An antibody Fv against Immunity protein 7

A tryptophan on a β-strand marks this site on Immunity protein 7 from Streptomycetaceae, with a helix and an acidic stretch nearby. All structures and outcomes here were model predictions, and none came from experiment.

Target, possibly one domain of the protein: MFEYHGWINVQESAGAGADDDDFDDGRLREIVEGIERRIREIDSPYLLDLRWMNGQVFVHVGGFPNHRDAEIVGFFQEIGERAPGSYGLLHVRDDEDPARENEVLVIRMVRGRVTEHSEPLLSPCIPLLEDQFEG

Starting Fv: VH: EVQLVESGGGLVQPGGSLRLSCAASGFTLSYYYMTWVRQAPGKGLEWVSVIDNNRKTYYADSVKGRFTISRHNSKNTLFLQMNSLRAEDTAVYYCARLDGDGGLAVWGQGTTVTVSS VL: DIQMTQSPSSLSASVGDRVTITCRASQSVIFLLNWYQQKPGKAPKLLIFAASKLHTGAPSRFSGSGSGTDFTLTISSLQPEDFATYYCQQFEFRGRSTFGQGTKLEIK

Structure prediction before any mutation:
Amino acid sequence: MFEYHGWINVQESAGAGADDDDFDDGRLREIVEGIERRIREIDSPYLLDLRWMNGQVFVHVGGFPNHRDAEIVGFFQEIGERAPGSYGLLHVRDDEDPARENEVLVIRMVRGRVTEHSEPLLSPCIPLLEDQFEG
Amino acid sequence: EVQLVESGGGLVQPGGSLRLSCAASGFTLSYYYMTWVRQAPGKGLEWVSVIDNNRKTYYADSVKGRFTISRHNSKNTLFLQMNSLRAEDTAVYYCARLDGDGGLAVWGQGTTVTVSS
Amino acid sequence: DIQMTQSPSSLSASVGDRVTITCRASQSVIFLLNWYQQKPGKAPKLLIFAASKLHTGAPSRFSGSGSGTDFTLTISSLQPEDFATYYCQQFEFRGRSTFGQGTKLEIK
Repeated sequence: MFEYHGWINVQESAGAGADDDDFDDGRLREIVEGIERRIREIDSPYLLDLRWMNGQVFVHVGGFPNHRDAEIVGFFQEIGERAPGSYGLLHVRDDEDPARENEVLVIRMVRGRVTEHSEPLLSPCIPLLEDQFEG
Repeated sequence: EVQLVESGGGLVQPGGSLRLSCAASGFTLSYYYMTWVRQAPGKGLEWVSVIDNNRKTYYADSVKGRFTISRHNSKNTLFLQMNSLRAEDTAVYYCARLDGDGGLAVWGQGTTVTVSS
Repeated sequence: DIQMTQSPSSLSASVGDRVTITCRASQSVIFLLNWYQQKPGKAPKLLIFAASKLHTGAPSRFSGSGSGTDFTLTISSLQPEDFATYYCQQFEFRGRSTFGQGTKLEIK
């Protein structure tokens, strides 16, 4: 099983968050159009959404396929490359990865660059699969 | 009971100055993009200016350098300072709130500015 | 800036007619295309946001469609109270905006 949840705030350059007049709406438009095309090509049966929210452009992803979806993980990294000012998080549980089958992996994007981290707040066990618990 | 109420319109001579106010009630003004839109007599709507929730401002080319949008958070009030007024600035001026989904869903009643000798 | 051109500038139609108003942008509009209704002496009212989403309280006979540079407002069955001027509007990412010139709708 493969479960993922994430979001990206899309920014056209690493300096875009520096609070200056360097914003480039033309470049951002081109990036967003590219992301729209990629979303249509991926044609995910799960959450894959691009929208404007209160002055910001966001991508949201979420799904629970039976097997690893390398295209979604690759897409997260691809947005960072296209939009080097972007930041976001992608949480992944992949029980088919023998090195990480008991972990929640956090893929963090900062200024378009991704790094991997272990989730410190959520135990990686998947209790919903094994125990039915009545509170 | 979300409301916007404009005030400060009037008759002014070319080259004069005027300050419009827009009092907000039922919501916190600083959480939203706030917009001024004007409409000359018998004409269409024209976007004038916006202030974002971080105090960044943008202006239509026709008013840039002459008009200044601002807000006073503790008074929950939006302002438009209009300097070097021209006859073509004659219009009804509306303030409007941009909702997070991208629509101007809340408008004031408008205040009339007349620039005439 | 993106220019917004509406067609037609005015039209007359009868109660019950299907009415279509178009809006063309000089550059692609990705998210933020809105439609407003304005009656004489009144502030505009939001009808449609995000090209196709009906604003709360707007009558269901109004619908929006389109993407890219071409957008349409449709009234499926015209009512007497729909006499008004209609405006399209786009927002750019950081809040700059442009309105179309308006379409005046007269009811026969």

Numbering runs sequentially along each chain, not by an antibody scheme. Antibody residues carry VH or VL; unprefixed residues are the target's.

Initially, VL F31, VL L32, VL F93 and VH L98 gathered around W52. VL I30 lay along the helix, and VL R94 paired with E12 and D25.

The first mutant, VH Y33R + VL F31I, was predicted to bind far more weakly than the start. VH Y33 in CDR-H1 had rested against G55, and VL F31 in CDR-L1 had covered V32, L50, R51 and W52. The mutant could not be placed reliably, so either lost ring might have been responsible.

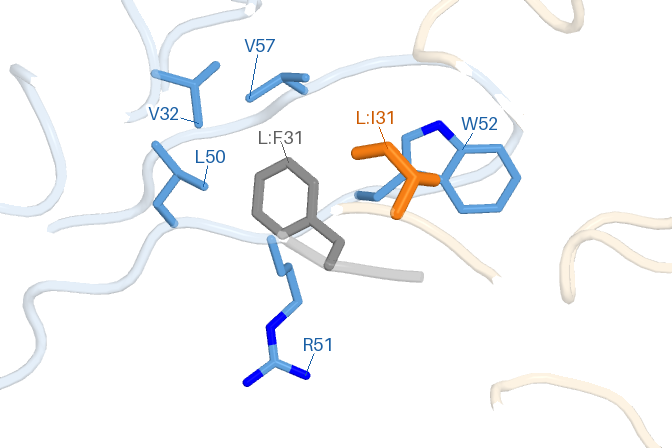
VL F31I beside V32, L50, R51 and W52, with the old side chain gray, the new one orange and target residues blue. Throughout, dashed lines are the polar contacts of just the one model drawn; the text follows the consensus of the predictions, so the two can differ.

With VH Y58R + VH D101E + VL I30F, predicted binding became tighter. In CDR-H2, VH Y58 had only grazed F23; the arginine lay against it, hydrogen-bonded to the D20 backbone and formed a salt bridge with D25. VL F30 kept the isoleucine's contacts with R29, V32 and E33 and reached E36. VH E101, like the aspartate, merely brushed W52. Charge pairing and broader helix coverage were both plausible gains. This became the working design.

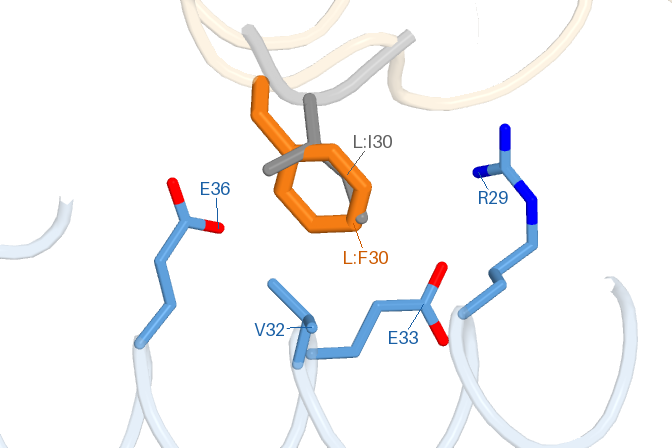
VL I30F with R29, V32, E33 and E36.

VH Y33N + VL F30Y + VL F31L + VL R94M was predicted to bind much more weakly, and its position was uncertain. The swaps altered the rings against N54, G55 and the helix, and removed the charge that CDR-L3 offered E12. VL F31 had no consistent contact in this working design, and no single cause could be identified.

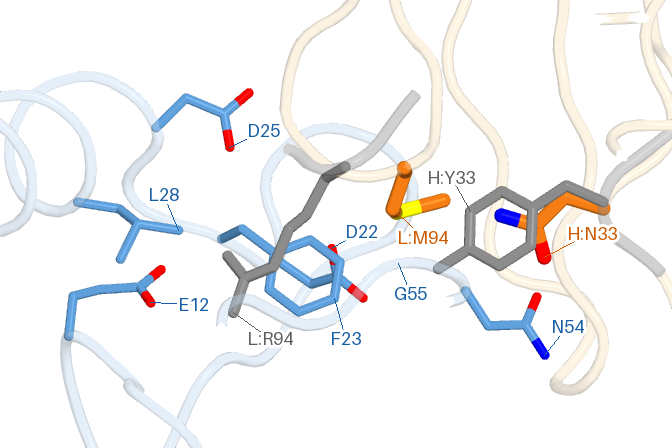
VL R94M and VH Y33N overlaid on the earlier design's pose, near E12, F23, D25, N54 and G55.

For VL F30I + VL F93W, the prediction was far weaker binding, without a dependable structure. VL F93 in CDR-L3 had sat among L28, V32, W52 and V57, its backbone hydrogen-bonded to W52. Since the start had accommodated VL I30, the likelier problem was a tryptophan too bulky for that hydrophobic pocket.

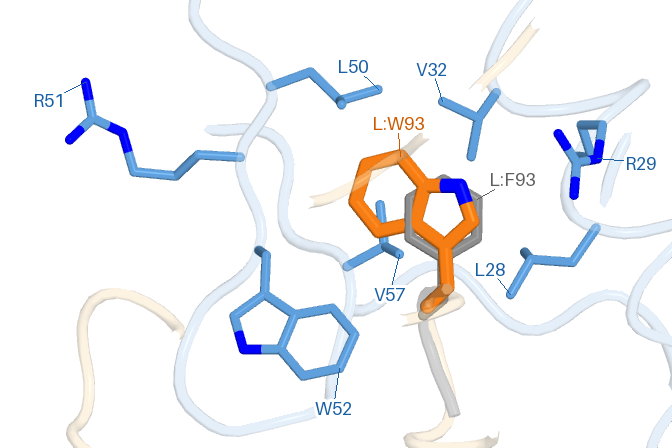
VL F93W among L28, V32, W52 and V57.

VL S28K + VL F93L was predicted to bind more tightly and became the working design. In CDR-L1, VL K28 kept the serine's backbone hydrogen bond to R29 and added a salt bridge with E36. VL L93 gave up packing against W52 but retained the backbone bond and the contacts with L28, V32 and V57, so the pocket apparently needed no ring. VH R58 also gained a salt bridge with D20. The swaps' separate shares remained unknown.

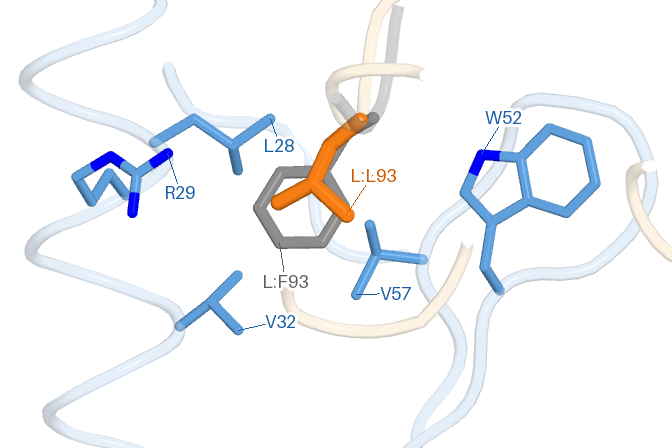
VL F93L with L28, R29, V32, W52 and V57.

VH K56Q + VH T57F + VL Q27W weakened predicted binding. In CDR-H2, VH Q56 kept the lysine's contact with F23 but lost A18, while VH F57 leaned on A18 without the threonine's backbone hydrogen bond. VL W27 likewise replaced a hydrogen bond to R29 with packing. The added bulk apparently failed to repay the lost polar contacts.

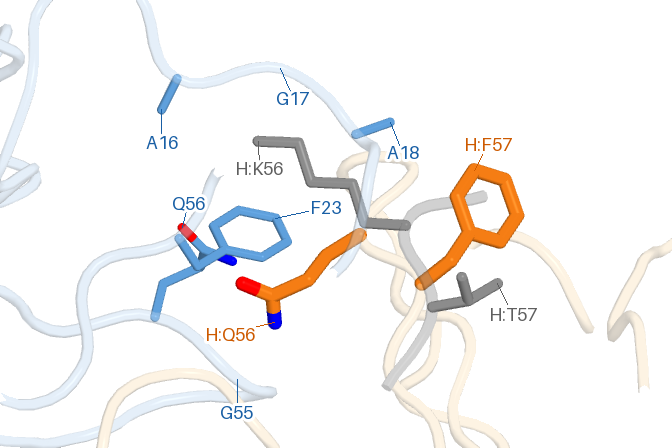
VH K56Q and VH T57F near G17, A18 and F23.

The mutant VL F30H + VL F31G + VL L32P + VL E92R was predicted to bind far more weakly and had no trustworthy placement. The original CDR-L1 residues had spanned the helix and L50, R51 and W52; glycine and proline probably both stripped that surface and distorted the loop. Any benefit from removing the like-charge pairing of VL E92 with D25 was hidden.

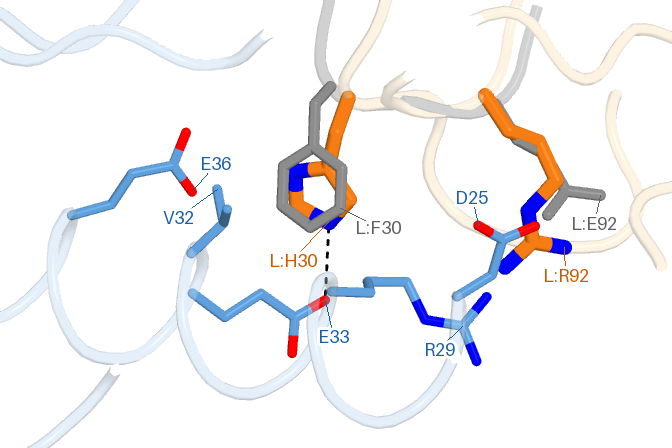
VL F30H and VL E92R near D25, R29, V32, E33 and E36.

Much weaker binding was predicted for VH Y31T + VL F31A + VL L32F. VL A31 lost the phenylalanine's hold on L50, R51 and W52, whereas VL F32 touched W52 as the leucine had. VH T31, like the tyrosine, scarcely met N54. The uncovered strand seemed the likeliest cost, although VL R94 also lost hydrogen bonds to the V10 and G55 backbones.

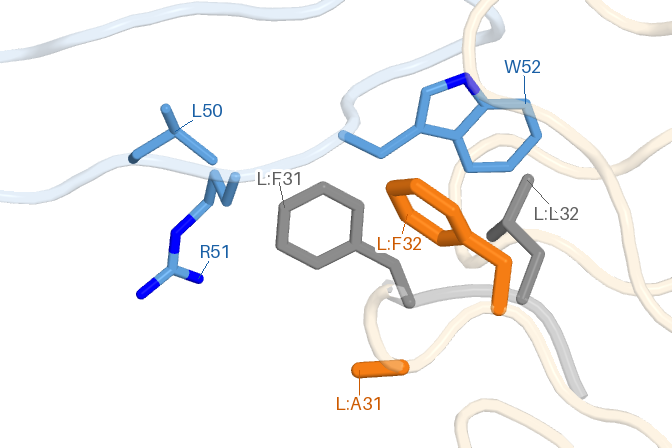
VL F31A and VL L32F beside L50, R51 and W52.

VH Y31P + VH R58F + VH Y59M was predicted to bind more weakly. VH F58 still met F23 but could not reproduce the arginine's salt bridges with D20 and D25. The other swaps removed only glancing contacts, with N54 and D20 respectively, suggesting that the positive charge mattered most.

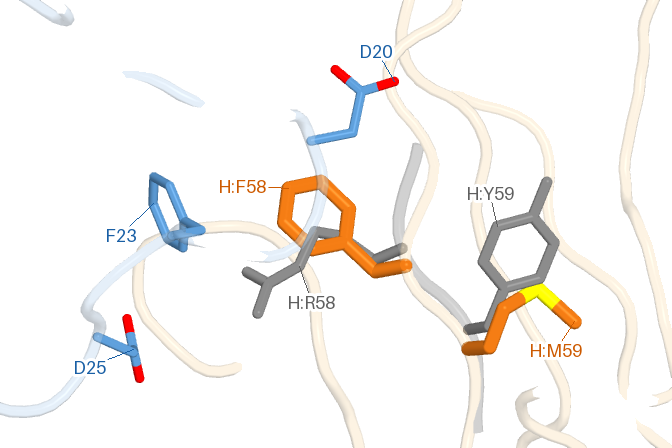
VH R58F and VH Y59M with D20, F23 and D25.

Predicted binding fell sharply with VL F30K + VL F31W, and no reliable complex emerged. The phenylalanines had covered the helix and strand. Lysine might have paired with E33 or E36 but offered V32 no broad face, and tryptophan may have crowded the strand; these remained guesses.

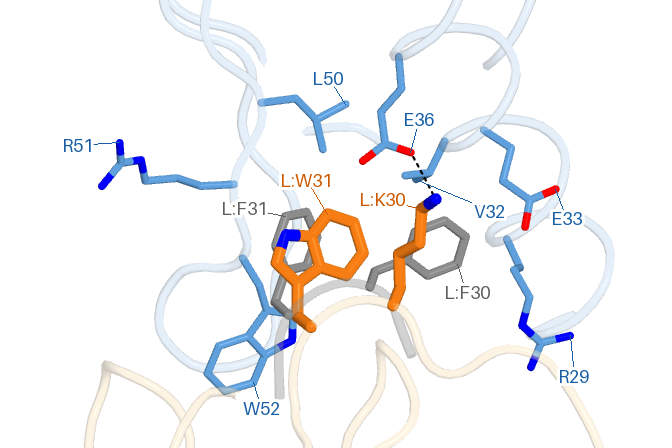
VL F31W and VL F30K near V32, E33, E36, L50, R51 and W52.

VH K56Y + VL F31L + VL L93M was predicted to bind far more weakly. VH Y56 preserved the contacts with A18 and F23, though without the charge, and VL M93 extended the leucine's contacts to R29 and W52. VL L31, however, kept W52 while losing L50 and R51, and VL R94 again lost its bonds to V10 and G55. Hydrophobicity alone seemed insufficient at VL position 31.

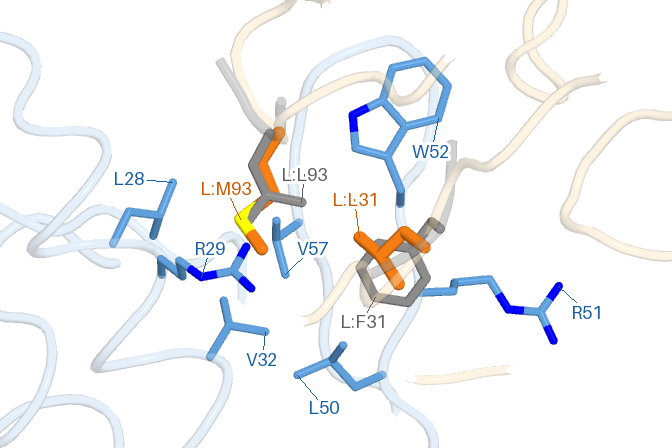
VL L93M and VL F31L with L28, V32, L50, R51, W52 and V57.

For VH L29F + VH K56R + VH D99N + VH G100E, the model predicted tighter binding, making it the working design. In CDR-H3, VH E100 kept the glycine's backbone hydrogen bond with N54 and added packing against it. VH R56 met A18 and F23 as the lysine had. VH position 29 stayed clear of the target, and VH N99 lost a faint touch of W52. The N54 packing may have helped, but the contacts explained little.

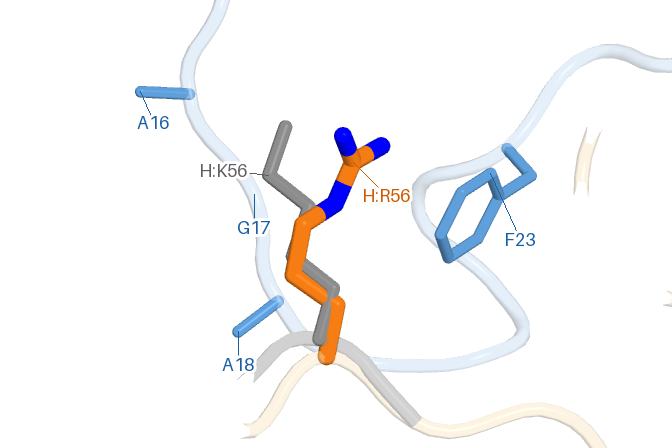
VH K56R near G17, A18 and F23.

VL F30P + VL R94Q was predicted to bind much more weakly. The proline only skimmed V32 and E36, where the ring had covered the helix. VL Q94 remained against F23 and L28 but lost the E12 salt bridge and the hydrogen bonds to the V10 and G55 backbones. Neighboring VL K28 and VL L93 lost their backbone bonds too, suggesting that both loops had loosened.

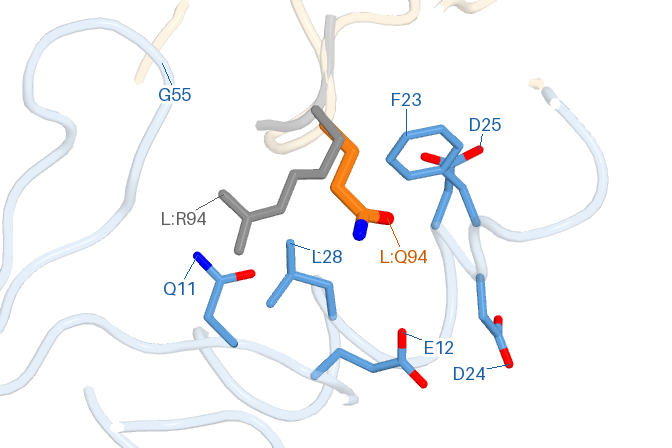
VL R94Q with E12, F23, D25, L28 and G55.

VH R56K + VH E100D + VL K28S also gave a large drop in predicted binding. VH K56 lost A18, while VH D100 preserved the N54 contacts. VL S28 lost both the E36 salt bridge and the R29 backbone bond, and VL F31 slipped off L50 and W52. The lysine may have steadied CDR-L1 despite nearby R40, though it was never changed alone.

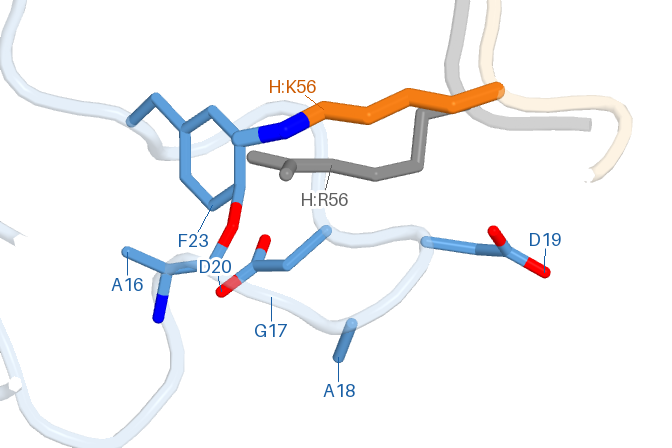
VH R56K near A18, D19, D20 and F23.

The best design overall carried VH L29F + K56R + Y58R + D99N + G100E + D101E and VL S28K + I30F + F93L. It was predicted to bind far more tightly than the start, with a confidently modelled interface.

Final Fv: VH: EVQLVESGGGLVQPGGSLRLSCAASGFTFSYYYMTWVRQAPGKGLEWVSVIDNNRRTRYADSVKGRFTISRHNSKNTLFLQMNSLRAEDTAVYYCARLNEEGGLAVWGQGTTVTVSS VL: DIQMTQSPSSLSASVGDRVTITCRASQKVFFLLNWYQQKPGKAPKLLIFAASKLHTGAPSRFSGSGSGTDFTLTISSLQPEDFATYYCQQFELRGRSTFGQGTKLEIK

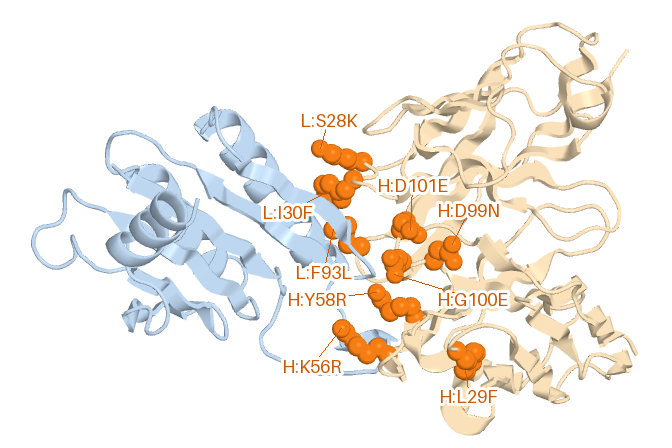
The final complex, with the target pale blue, the Fv pale orange and side chains that differ from the start as orange spheres.

Although swaps always came in groups, the predictions favored a hydrophobic center with positive charges around it. That meant phenylalanine at VL 30 along the helix and at VL 31 over L50, R51 and W52, with leucine at VL 93 among L28, V32 and V57. Around these, they favored VL R94 toward E12, VH R58 toward D20 and D25, and VL K28 toward E36. VH R56 against A18 and F23, and VH E100 against N54, were less certain preferences. The changes to avoid were replacing either phenylalanine, putting tryptophan at VL 93, removing those positive charges, and trading hydrogen bonds to A18 and R29 for bulk.